The surface this binder covers is made almost entirely of loops, with runs of proline and glycine, a phenylalanine, a methionine and a cluster of aspartates. It belongs to a YbhB/YbcL family Raf kinase inhibitor-like protein, and the binder is a helical miniprotein of 72 residues. All structures and outcomes here are a model's predictions, plausible but untested by experiment.

The target sequence is: MATQVMALDITSPAFKDGERIPVKYTADGDDMSPPLNWSRVENASEYVLICDDPDAPGGTFTHWIMYNIPSGFTSLPAGVRQEEELDYGAIQSKNSMGNPGYNGPSPPPGKPHRYIFKLYALDARLNLPAGITKDQLLTAMKGHVIAEGSLTGIYGR

The binder starts as: RKITEEDLKNFDNNEQIRKYYVESYKEIGDPELFLEDLEKPFIIRGKNMGVDEEEAKKYARIIFERVKERAQ

Here is the predicted structure of the unmutated complex.
Amino acid sequence: MATQVMALDITSPAFKDGERIPVKYTADGDDMSPPLNWSRVENASEYVLICDDPDAPGGTFTHWIMYNIPSGFTSLPAGVRQEEELDYGAIQSKNSMGNPGYNGPSPPPGKPHRYIFKLYALDARLNLPAGITKDQLLTAMKGHVIAEGSLTGIYGR
Amino acid sequence: RKITEEDLKNFDNNEQIRKYYVESYKEIGDPELFLEDLEKPFIIRGKNMGVDEEEAKKYARIIFERVKERAQ
């Protein structure tokens, strides 16, 4: 019997799923990451977090890539530092802005965009180096995801 | 984040940012509206760094001209 990918809950104390991201966490405000909480996945060896805007002009624009998140974590604070390597061992790739870590919404005027924070629980430590791309990360994760969930924020100008 | 020559270099060296702005320009279809939207983050960050509004707009206008050229 094939093992199914389980659902996990990921939330933010700053906004509800499907609701507007407070301006503090956008380019119009402080451009800092929102706080996140998630349900513990008992058999997780590590977590991966990716924030994408699928509605961006010219194709999906990635706002945050963070991997090697310790298995004991169930939250991230607001304002995670924009550094390639974090004190607790997590690693942040360059986002589509070219910076390590999070950069917030900056959509053009018009229809609000979706900003999807997706969390993956992995069954193994992948030992990936710093400096990998989103595509390299997604490829390395294949066959290792045991749970996933998403939180969507909306932001428009 | 500070408005600097580094922000202009990032635009010049980051294909995905350029694609984002060029496609946004085409999608909006109104150059004045695009420019007004582009100017906002420069004005906001400029105030935080003591840069007056007209100087902050100068950086946005440089990017605007580069976007228009690429959208041709």
């Amino acid at each position: 019997m094939a093992t199914q990918v389980m659902a996990l809950d990921i939330t933010s104390p700053a906004f509800k799923d499907g609701e507007r991201i407070p301006v503090k966490y956008t380019a119009d405000g402080d451009d800092m990451s929102p706080p996140l909480n998630w349900s513990r996945v008992e058999n997780a060896s590590e977590y991966v977090l990716i924030c994408d805007d699928p509605d961006a002009p010219g194709g999906t624009f990635t706002h945050w890539i963070m991997y090697n998140i310790p298995s004991g974590f169930t939250s991230l604070p607001a304002g995670v530092r924009q550094e390639e390597e974090l004190d607790y061992g997590a690693i942040q790739s360059k986002n589509s802005m070219g910076n390590p870590g999070y950069n917030g919404p900056s959509p053009p005027p018009g229809k609000p965009h979706r900003y999807i924070f997706k969390l993956y629980a992995l069954d193994a430590r992948l030992n990936l180096p710093a400096g990998i791309t989103k595509d390299q990360l997604l490829t390395a994760m294949k066959g290792h995801v045991i749970a996933e969930g998403s939180l969507t924020g909306i932001y428009g100008r | 984040r500070k408005i600097t020559e580094e922000d202009l270099k990032n635009f010049d060296n980051n294909e995905q940012i350029r694609k984002y702005y060029v496609e946004s320009y085409k999608e909006i279809g109104d150059p004045e509206l695009f420019l007004e939207d582009l100017e906002k983050p420069f004005i906001i960050r400029g105030k935080n760094m003591g840069v007056d509004e007209e100087e902050a707009k100068k950086y946005a206008r440089i990017i605007f001209e580069r976007v228009k050229e690429r959208a041709q």

Each variant is made from, and compared with, the best design so far, called the parent. Swaps always refer to the binder.

What does p.Ile17Val do to the strength of the complex? Ile17, in the binder's second helix, rests against target Met97. Nothing notable is predicted, and the parent stays. The smaller valine still reaches Met97, which may be enough, although binder Leu33 and Ile44 lose their contacts with target Pro109 and Asp28.

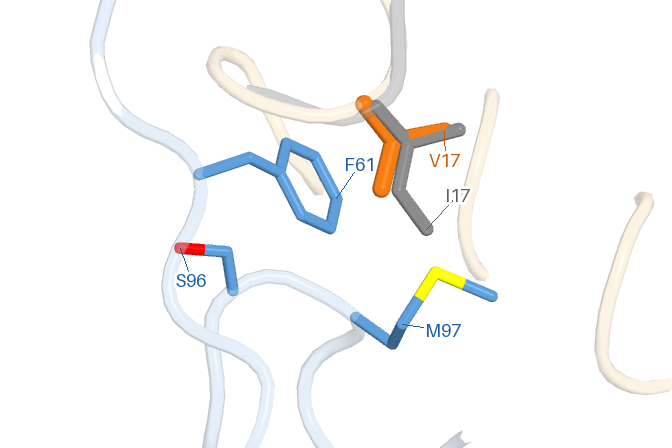
The p.Ile17Val swap, with the old side chain in gray, the new one in orange, and target Phe61, Ser96 and Met97 in blue. In every panel, a dashed line is a polar contact in that particular model; a bond that most other predictions lack is treated as absent in the text.

Is p.Asn14Val deleterious to binding? Asn14, in a binder loop, hydrogen-bonds to the backbone of target Ser96 and Met97. Yes, the swap is predicted to be deleterious, and it is dropped. The model can no longer place the binder reliably, plausibly because a valine side chain cannot make those hydrogen bonds.

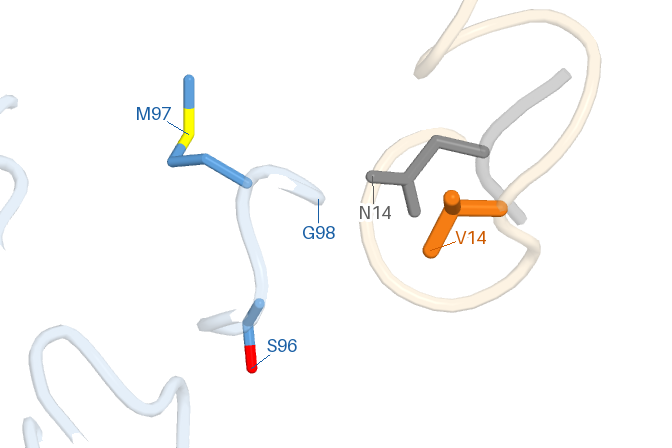
The p.Asn14Val swap beside target Ser96, Met97 and Gly98.

What is the call on p.Arg1Gln: keep, cut or indifferent? Arg1 opens the binder chain and has no lasting contact with the target. Cut, as predicted binding worsens. The variant settles into no dependable position, and the contacts do not explain why.

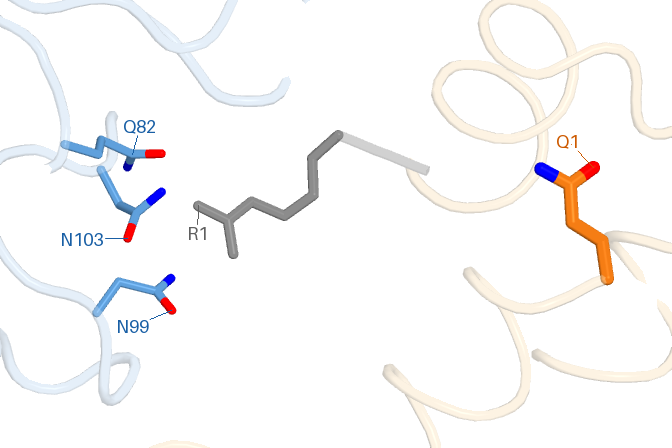
The p.Arg1Gln variant laid onto the parent's pose, with target Gln82, Asn99 and Asn103.

Is p.Tyr20His predicted to bind more tightly or more loosely than the parent? From the binder's second helix, Tyr20 lies against target Ala56, Pro57 and Phe61 and hydrogen-bonds to the backbone of Ser106. More loosely, the model predicts, so tyrosine stays. The binding arrangement becomes uncertain. Histidine's smaller, more polar ring probably cannot both cover this nonpolar patch and reach the backbone beyond it.

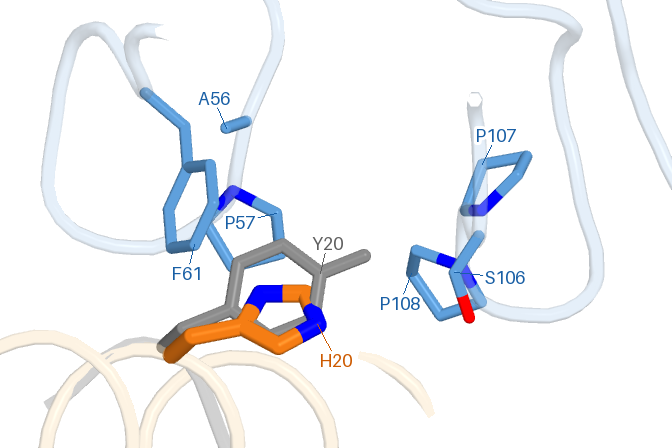
The p.Tyr20His variant laid onto the parent's pose, near target Ala56, Pro57, Phe61 and Ser106.

Is p.Arg1Pro a better binder than the parent? It replaces the same terminal arginine, which has no steady partner on the target. No, the two are predicted to be on par, and the parent stays. Proline makes no steady contact either. Since it also removes the arginine's charge, charge loss alone is unlikely to explain the glutamine result.

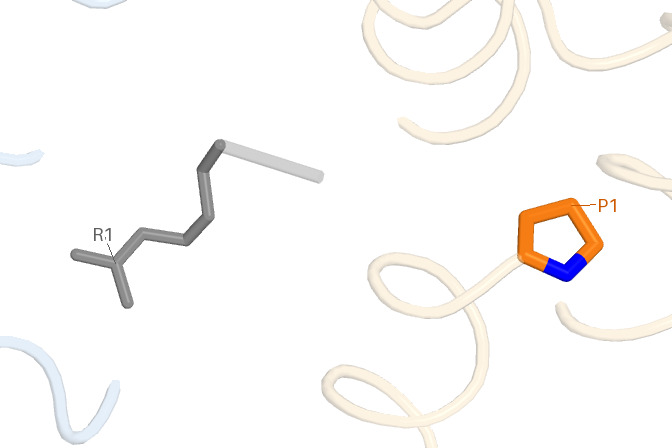
The p.Arg1Pro swap, with the parent laid onto the new pose and no target residue close enough to draw.

How does p.Asp37Phe affect the strength of the complex? Asp37, in the binder's third helix, touches target Pro109 and forms a salt bridge with target Arg157. The swap greatly strengthens the modelled complex, and this variant becomes the parent. The new ring lies along target Pro107, Pro108 and Pro109. Elsewhere, binder Ile17 reaches target Phe61 and binder Lys40 pairs with target Asp28, while binder Ser24 leaves target Pro57. Aromatic faces stack well on proline rings, which probably more than repays the lost salt bridge.

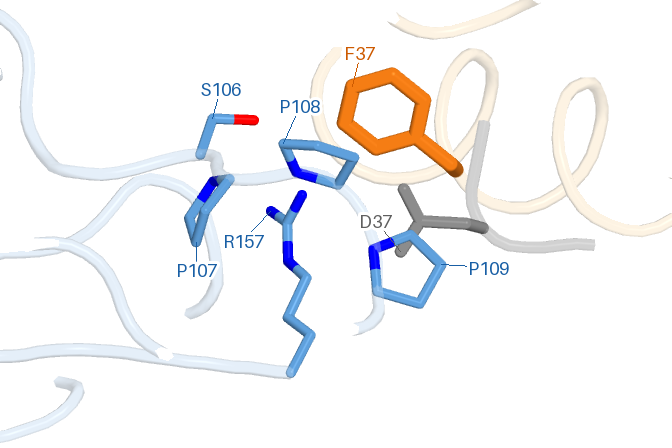
The p.Asp37Phe swap beside target Pro107, Pro108, Pro109 and Arg157.

Does p.Tyr20Leu/p.Leu33Lys harm binding? Binder Tyr20 spans target Ala56, Pro57, Phe61 and Ser106, while Leu33, in the third helix, leans on target Pro109. Yes, the predicted harm is large, and both swaps are discarded. Leu20 keeps Pro57 and Phe61 but loses Ala56 and the hydrogen bond to Ser106, and Lys33 has no stable contact. A new salt bridge from binder Arg45 to target Asp31 apparently cannot compensate. Either swap could be responsible.

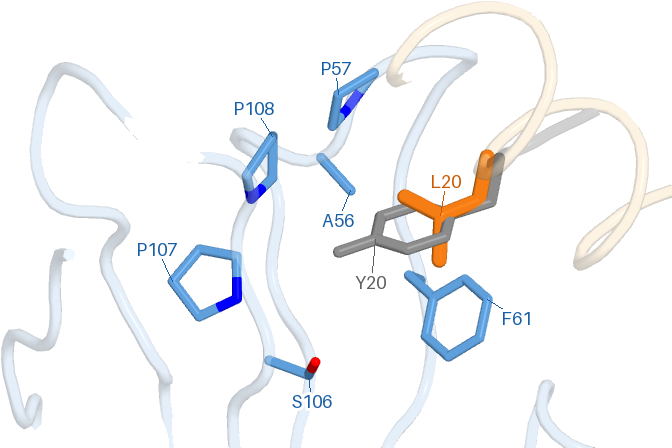
The p.Tyr20Leu swap among target Ala56, Pro57, Phe61 and Ser106.

Keep, cut or indifferent for p.Ile17Leu/p.Asn48Arg? Binder Ile17 sits against target Phe61 and Met97, and Asn48, in the third helix, has no regular partner. Keep: predicted binding improves, and both swaps enter the parent. Leu17 holds the same neighbors, while Arg48 forms a salt bridge with target Asp31 and hydrogen-bonds to the backbone of Asp30 and Asp31. Binder Arg45 also engages target Asp31 and Gly104. A long, positive side chain reaching an acidic loop is an attractive explanation, but neither swap is tested alone.

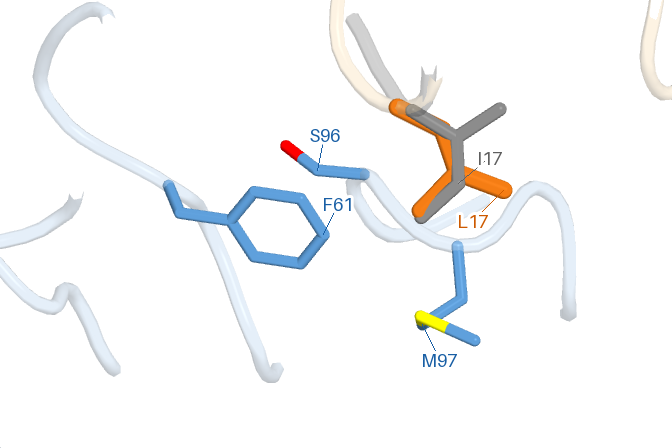
The p.Ile17Leu swap beside target Phe61, Ser96 and Met97.

Does p.Leu17Met tighten or loosen the binder's hold? The parent's Leu17 nestles against target Phe61 and Met97. The hold is predicted to loosen, so leucine stays. Methionine touches the same pair, but binder Gln16 and Arg45 lose hydrogen bonds to the backbone of target Thr60 and Gly104. The longer, more flexible side chain may seat the helix a little differently.

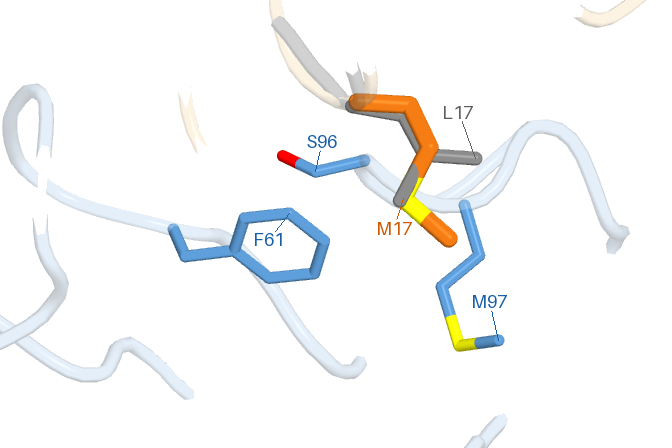
The p.Leu17Met swap beside target Phe61, Ser96 and Met97.

Does p.Arg45Asn/p.Arg48Asn make a better binder than the parent? Both third-helix arginines form salt bridges with target Asp31. Arg45 also meets target Asn103 and Gly104, and Arg48 bonds to the acidic loop's backbone. No, it is predicted to be a poorer binder and is set aside. Asn45 hydrogen-bonds to target Asn103, while Asn48 only grazes target Gln82. Losing all charge pairing with Asp31 is a likely cause, though the swaps' shares cannot be separated.

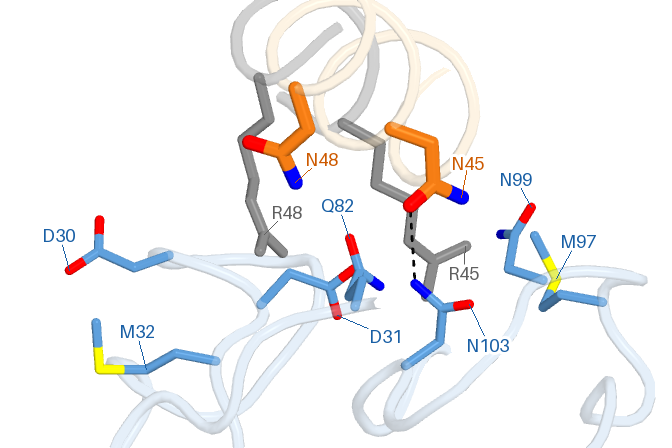
The p.Arg45Asn/p.Arg48Asn swaps near target Asp30, Asp31, Gln82 and Asn103.

What does p.Pro41Leu do to the strength of the complex? Pro41, within the binder's third helix, just brushes target Ala27, Ser106 and Arg157. The computed strength hardly changes, and the parent stays. Leucine settles on Ser106 and binder Phe37 reaches Arg157, but the salt bridge from binder Lys40 to target Asp28 is among the contacts lost. Gains and losses seem to cancel.

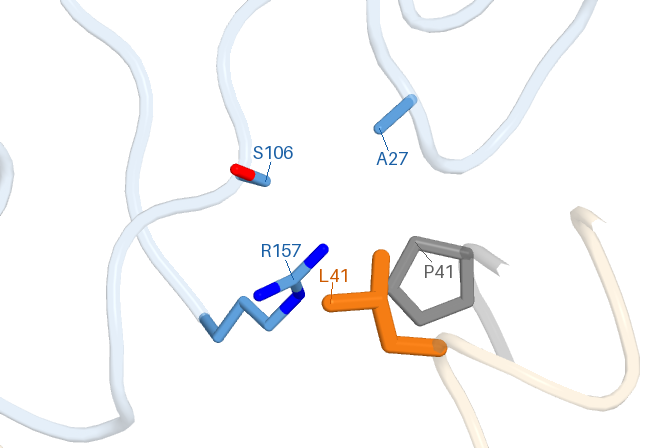
The p.Pro41Leu swap near target Ala27, Ser106 and Arg157.

Is p.Tyr20Ala/p.Ser24Asp deleterious? In the binder's second helix, Tyr20 covers target Ala56, Pro57 and Phe61 and bonds to Ser106, while Ser24 touches target Pro108. Yes, predicted binding suffers badly, and the variant is dropped. Ala20 retains only Phe61, and Asp24 still touches Pro108. Removing the ring probably leaves a gap, in line with the other Tyr20 replacements, but a charge beside proline may add to the cost.

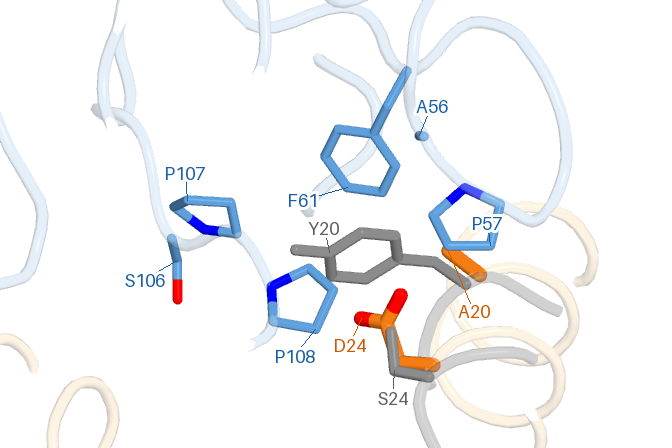
The p.Tyr20Ala/p.Ser24Asp swaps with target Ala56, Pro57, Phe61, Ser106 and Pro108.

Is p.Gln16Tyr/p.Ile28Tyr one to keep, cut or shrug at? Early in the binder's second helix, Gln16 hydrogen-bonds to target Ser96 and the backbone of Thr60. Farther along, Ile28 rests on target Pro108 and Pro109. Cut, because modelled binding is far worse. Tyr28 keeps both prolines, while Tyr16 touches Ser96 without the hydrogen bonds, and binder Lys40 loses its salt bridge to target Asp28. Lost polar contacts or added bulk at either site could be to blame.

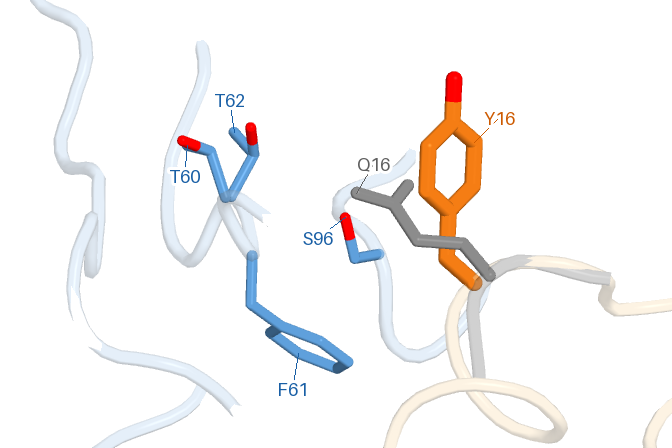
The p.Gln16Tyr swap beside target Thr60, Phe61, Thr62 and Ser96.

Is p.Arg45Asp expected to bind more tightly or more loosely than the parent? Binder Arg45 pairs with target Asp31, lies against Asn103 and bonds to the backbone of Gly104. More tightly, by prediction, and the variant becomes the parent. Asp45 hydrogen-bonds to target Asn99 and Asn103, despite sitting near the like charge of Asp31. A short carboxylate may suit those amides well, while binder Arg48, now also touching target Gln82, still supplies a positive partner for Asp31.

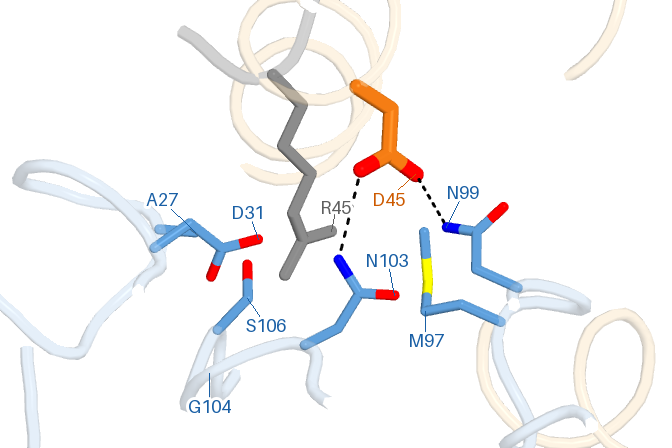
The p.Arg45Asp swap among target Asp31, Asn99, Asn103 and Gly104.

Does p.Pro41Leu make a better binder on this new parent? Binder Pro41 now lightly contacts target Met97 and Ser106. No, it is predicted to be a much poorer one, and proline stays. Leucine presses on Met97, and binder Lys40 again loses its salt bridge to target Asp28. The same swap is modelled as neutral alongside Arg45, so the residue one helical turn away seems to influence how leucine fits.

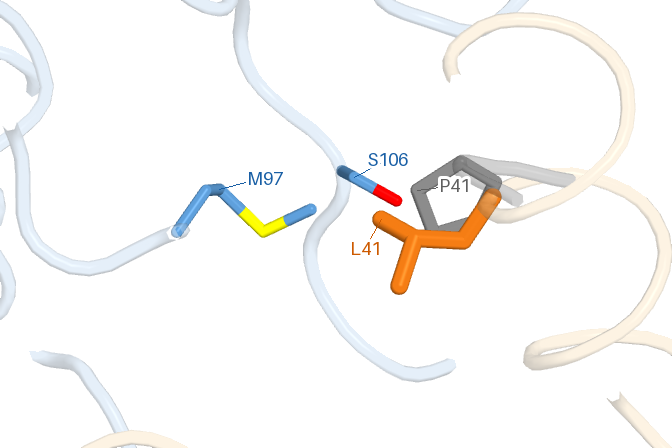
The p.Pro41Leu swap near target Met97 and Ser106.

What happens to the strength of the complex with p.Phe64Leu? Phe64, in the binder's fourth helix, makes no sustained target contact. The modelled complex weakens sharply, and the swap is rejected. Leucine also stays off the target, yet binder Ile44 loses target Asp31 and binder Asp45 loses its bond to target Asn99. Perhaps the larger ring supports the fold that positions the third helix.

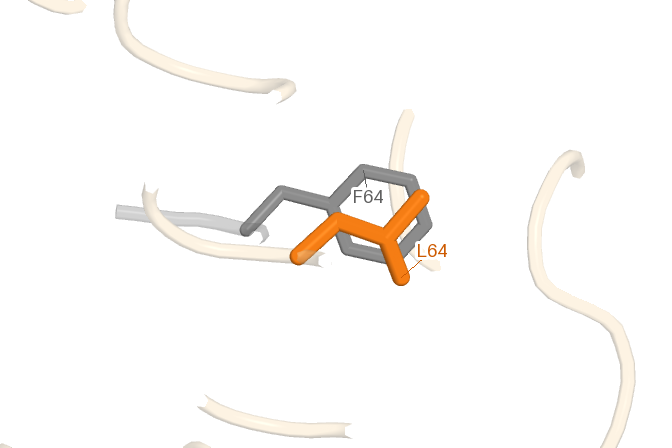
The p.Phe64Leu swap, with no target residue close enough to draw.

Is p.Leu17Ser/p.Phe37Val damaging to binding? Binder Leu17 contacts target Phe61 and Met97, and binder Phe37 lies on target Pro107 and Pro108. Yes, the predicted damage is severe, and the parent stands. No trustworthy arrangement of the complex emerges. Shrinking both side chains probably strips nonpolar contact from both interface helices, though the cost of each is unknown.

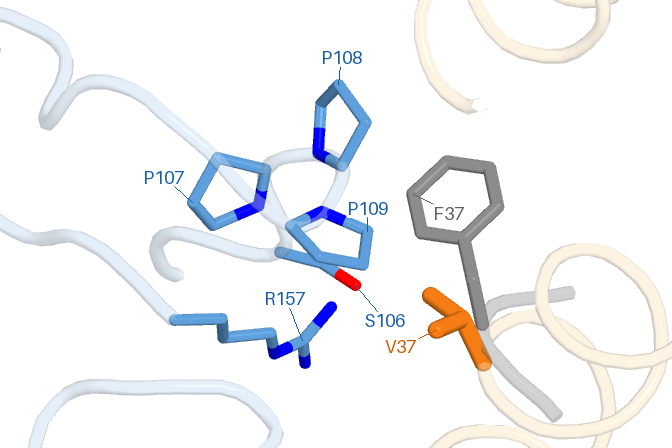
The p.Phe37Val swap, with the variant laid onto the parent's pose, near target Pro107, Pro108 and Pro109.

What is the verdict on p.Glu39Lys/p.Arg70Leu: keep, cut or indifferent? Glu39 and Arg70, in the binder's third and fourth helices, have no consistent target partners. Cut, since binding is expected to worsen. Neither new residue engages the target, and the contacts offer no explanation.

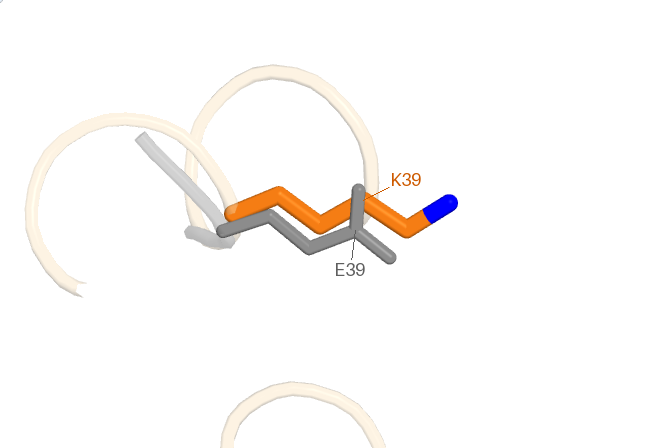
The p.Glu39Lys swap, with no target residue near enough to draw.

Is modelled binding tighter or looser with p.Met49His? Met49, in the binder's third helix, only skims target Asn99. Predicted binding is much looser, so methionine stays. Histidine makes no steady contact, binder Asp45 loses its bond to Asn99, and binder Ile44 comes away from target Asp31. Methionine may help seat these neighbors in a way that a rigid, polar ring cannot.

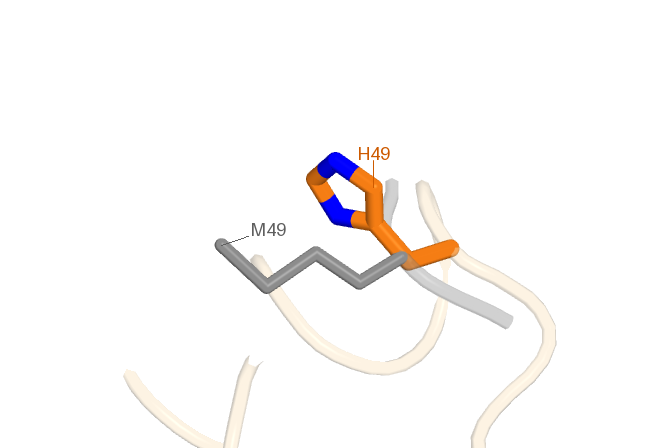
The p.Met49His swap, with the parent laid onto the new pose and no target residue close enough to draw.

The best design overall carries p.Ile17Leu/p.Asp37Phe/p.Arg45Asp/p.Asn48Arg. It is predicted to bind far better than the starting design, and its interface is modelled with confidence.

Its sequence is: RKITEEDLKNFDNNEQLRKYYVESYKEIGDPELFLEFLEKPFIIDGKRMGVDEEEAKKYARIIFERVKERAQ

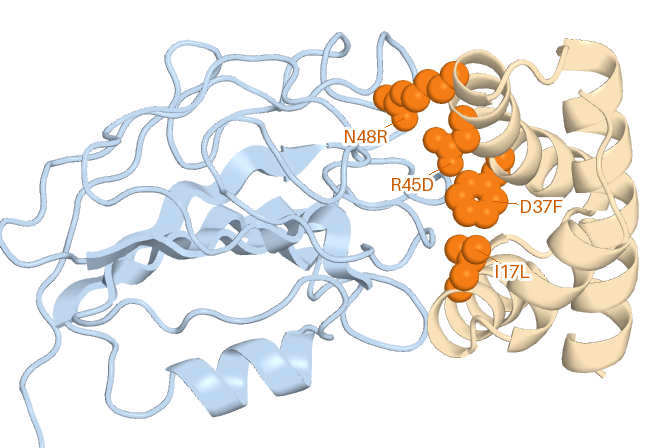
The whole final complex, with the target in pale blue, the binder in pale orange and the side chains that differ from the start as orange spheres.

For this target, the predictions favor aromatic rings against the proline-rich loops. Phenylalanine at binder position 37, on target Pro107 and Pro108, gives the largest predicted gain. Tyrosine at position 20 combines packing on target Ala56, Pro57 and Phe61 with a backbone hydrogen bond, and every variant replacing it fares worse. Over target Phe61 and Met97, position 17 favors a branched, nonpolar side chain, with leucine preferred to methionine.

Around that packing, the model favors well-placed polar groups. Binder Asn14 and Gln16 bond to the target's backbone, Arg48 reaches target Asp31, and Asp45 meets target Asn99 and Asn103. Matching individual partners seems to count for more than piling positive charge near the acidic loop.

The predictions argue against shrinking the aromatic anchors, replacing binder Asn14 with valine, or putting leucine at position 41 alongside Asp45. They also favor preserving binder Met49 and Phe64, which have little or no contact with the target but may hold the contacting residues in place.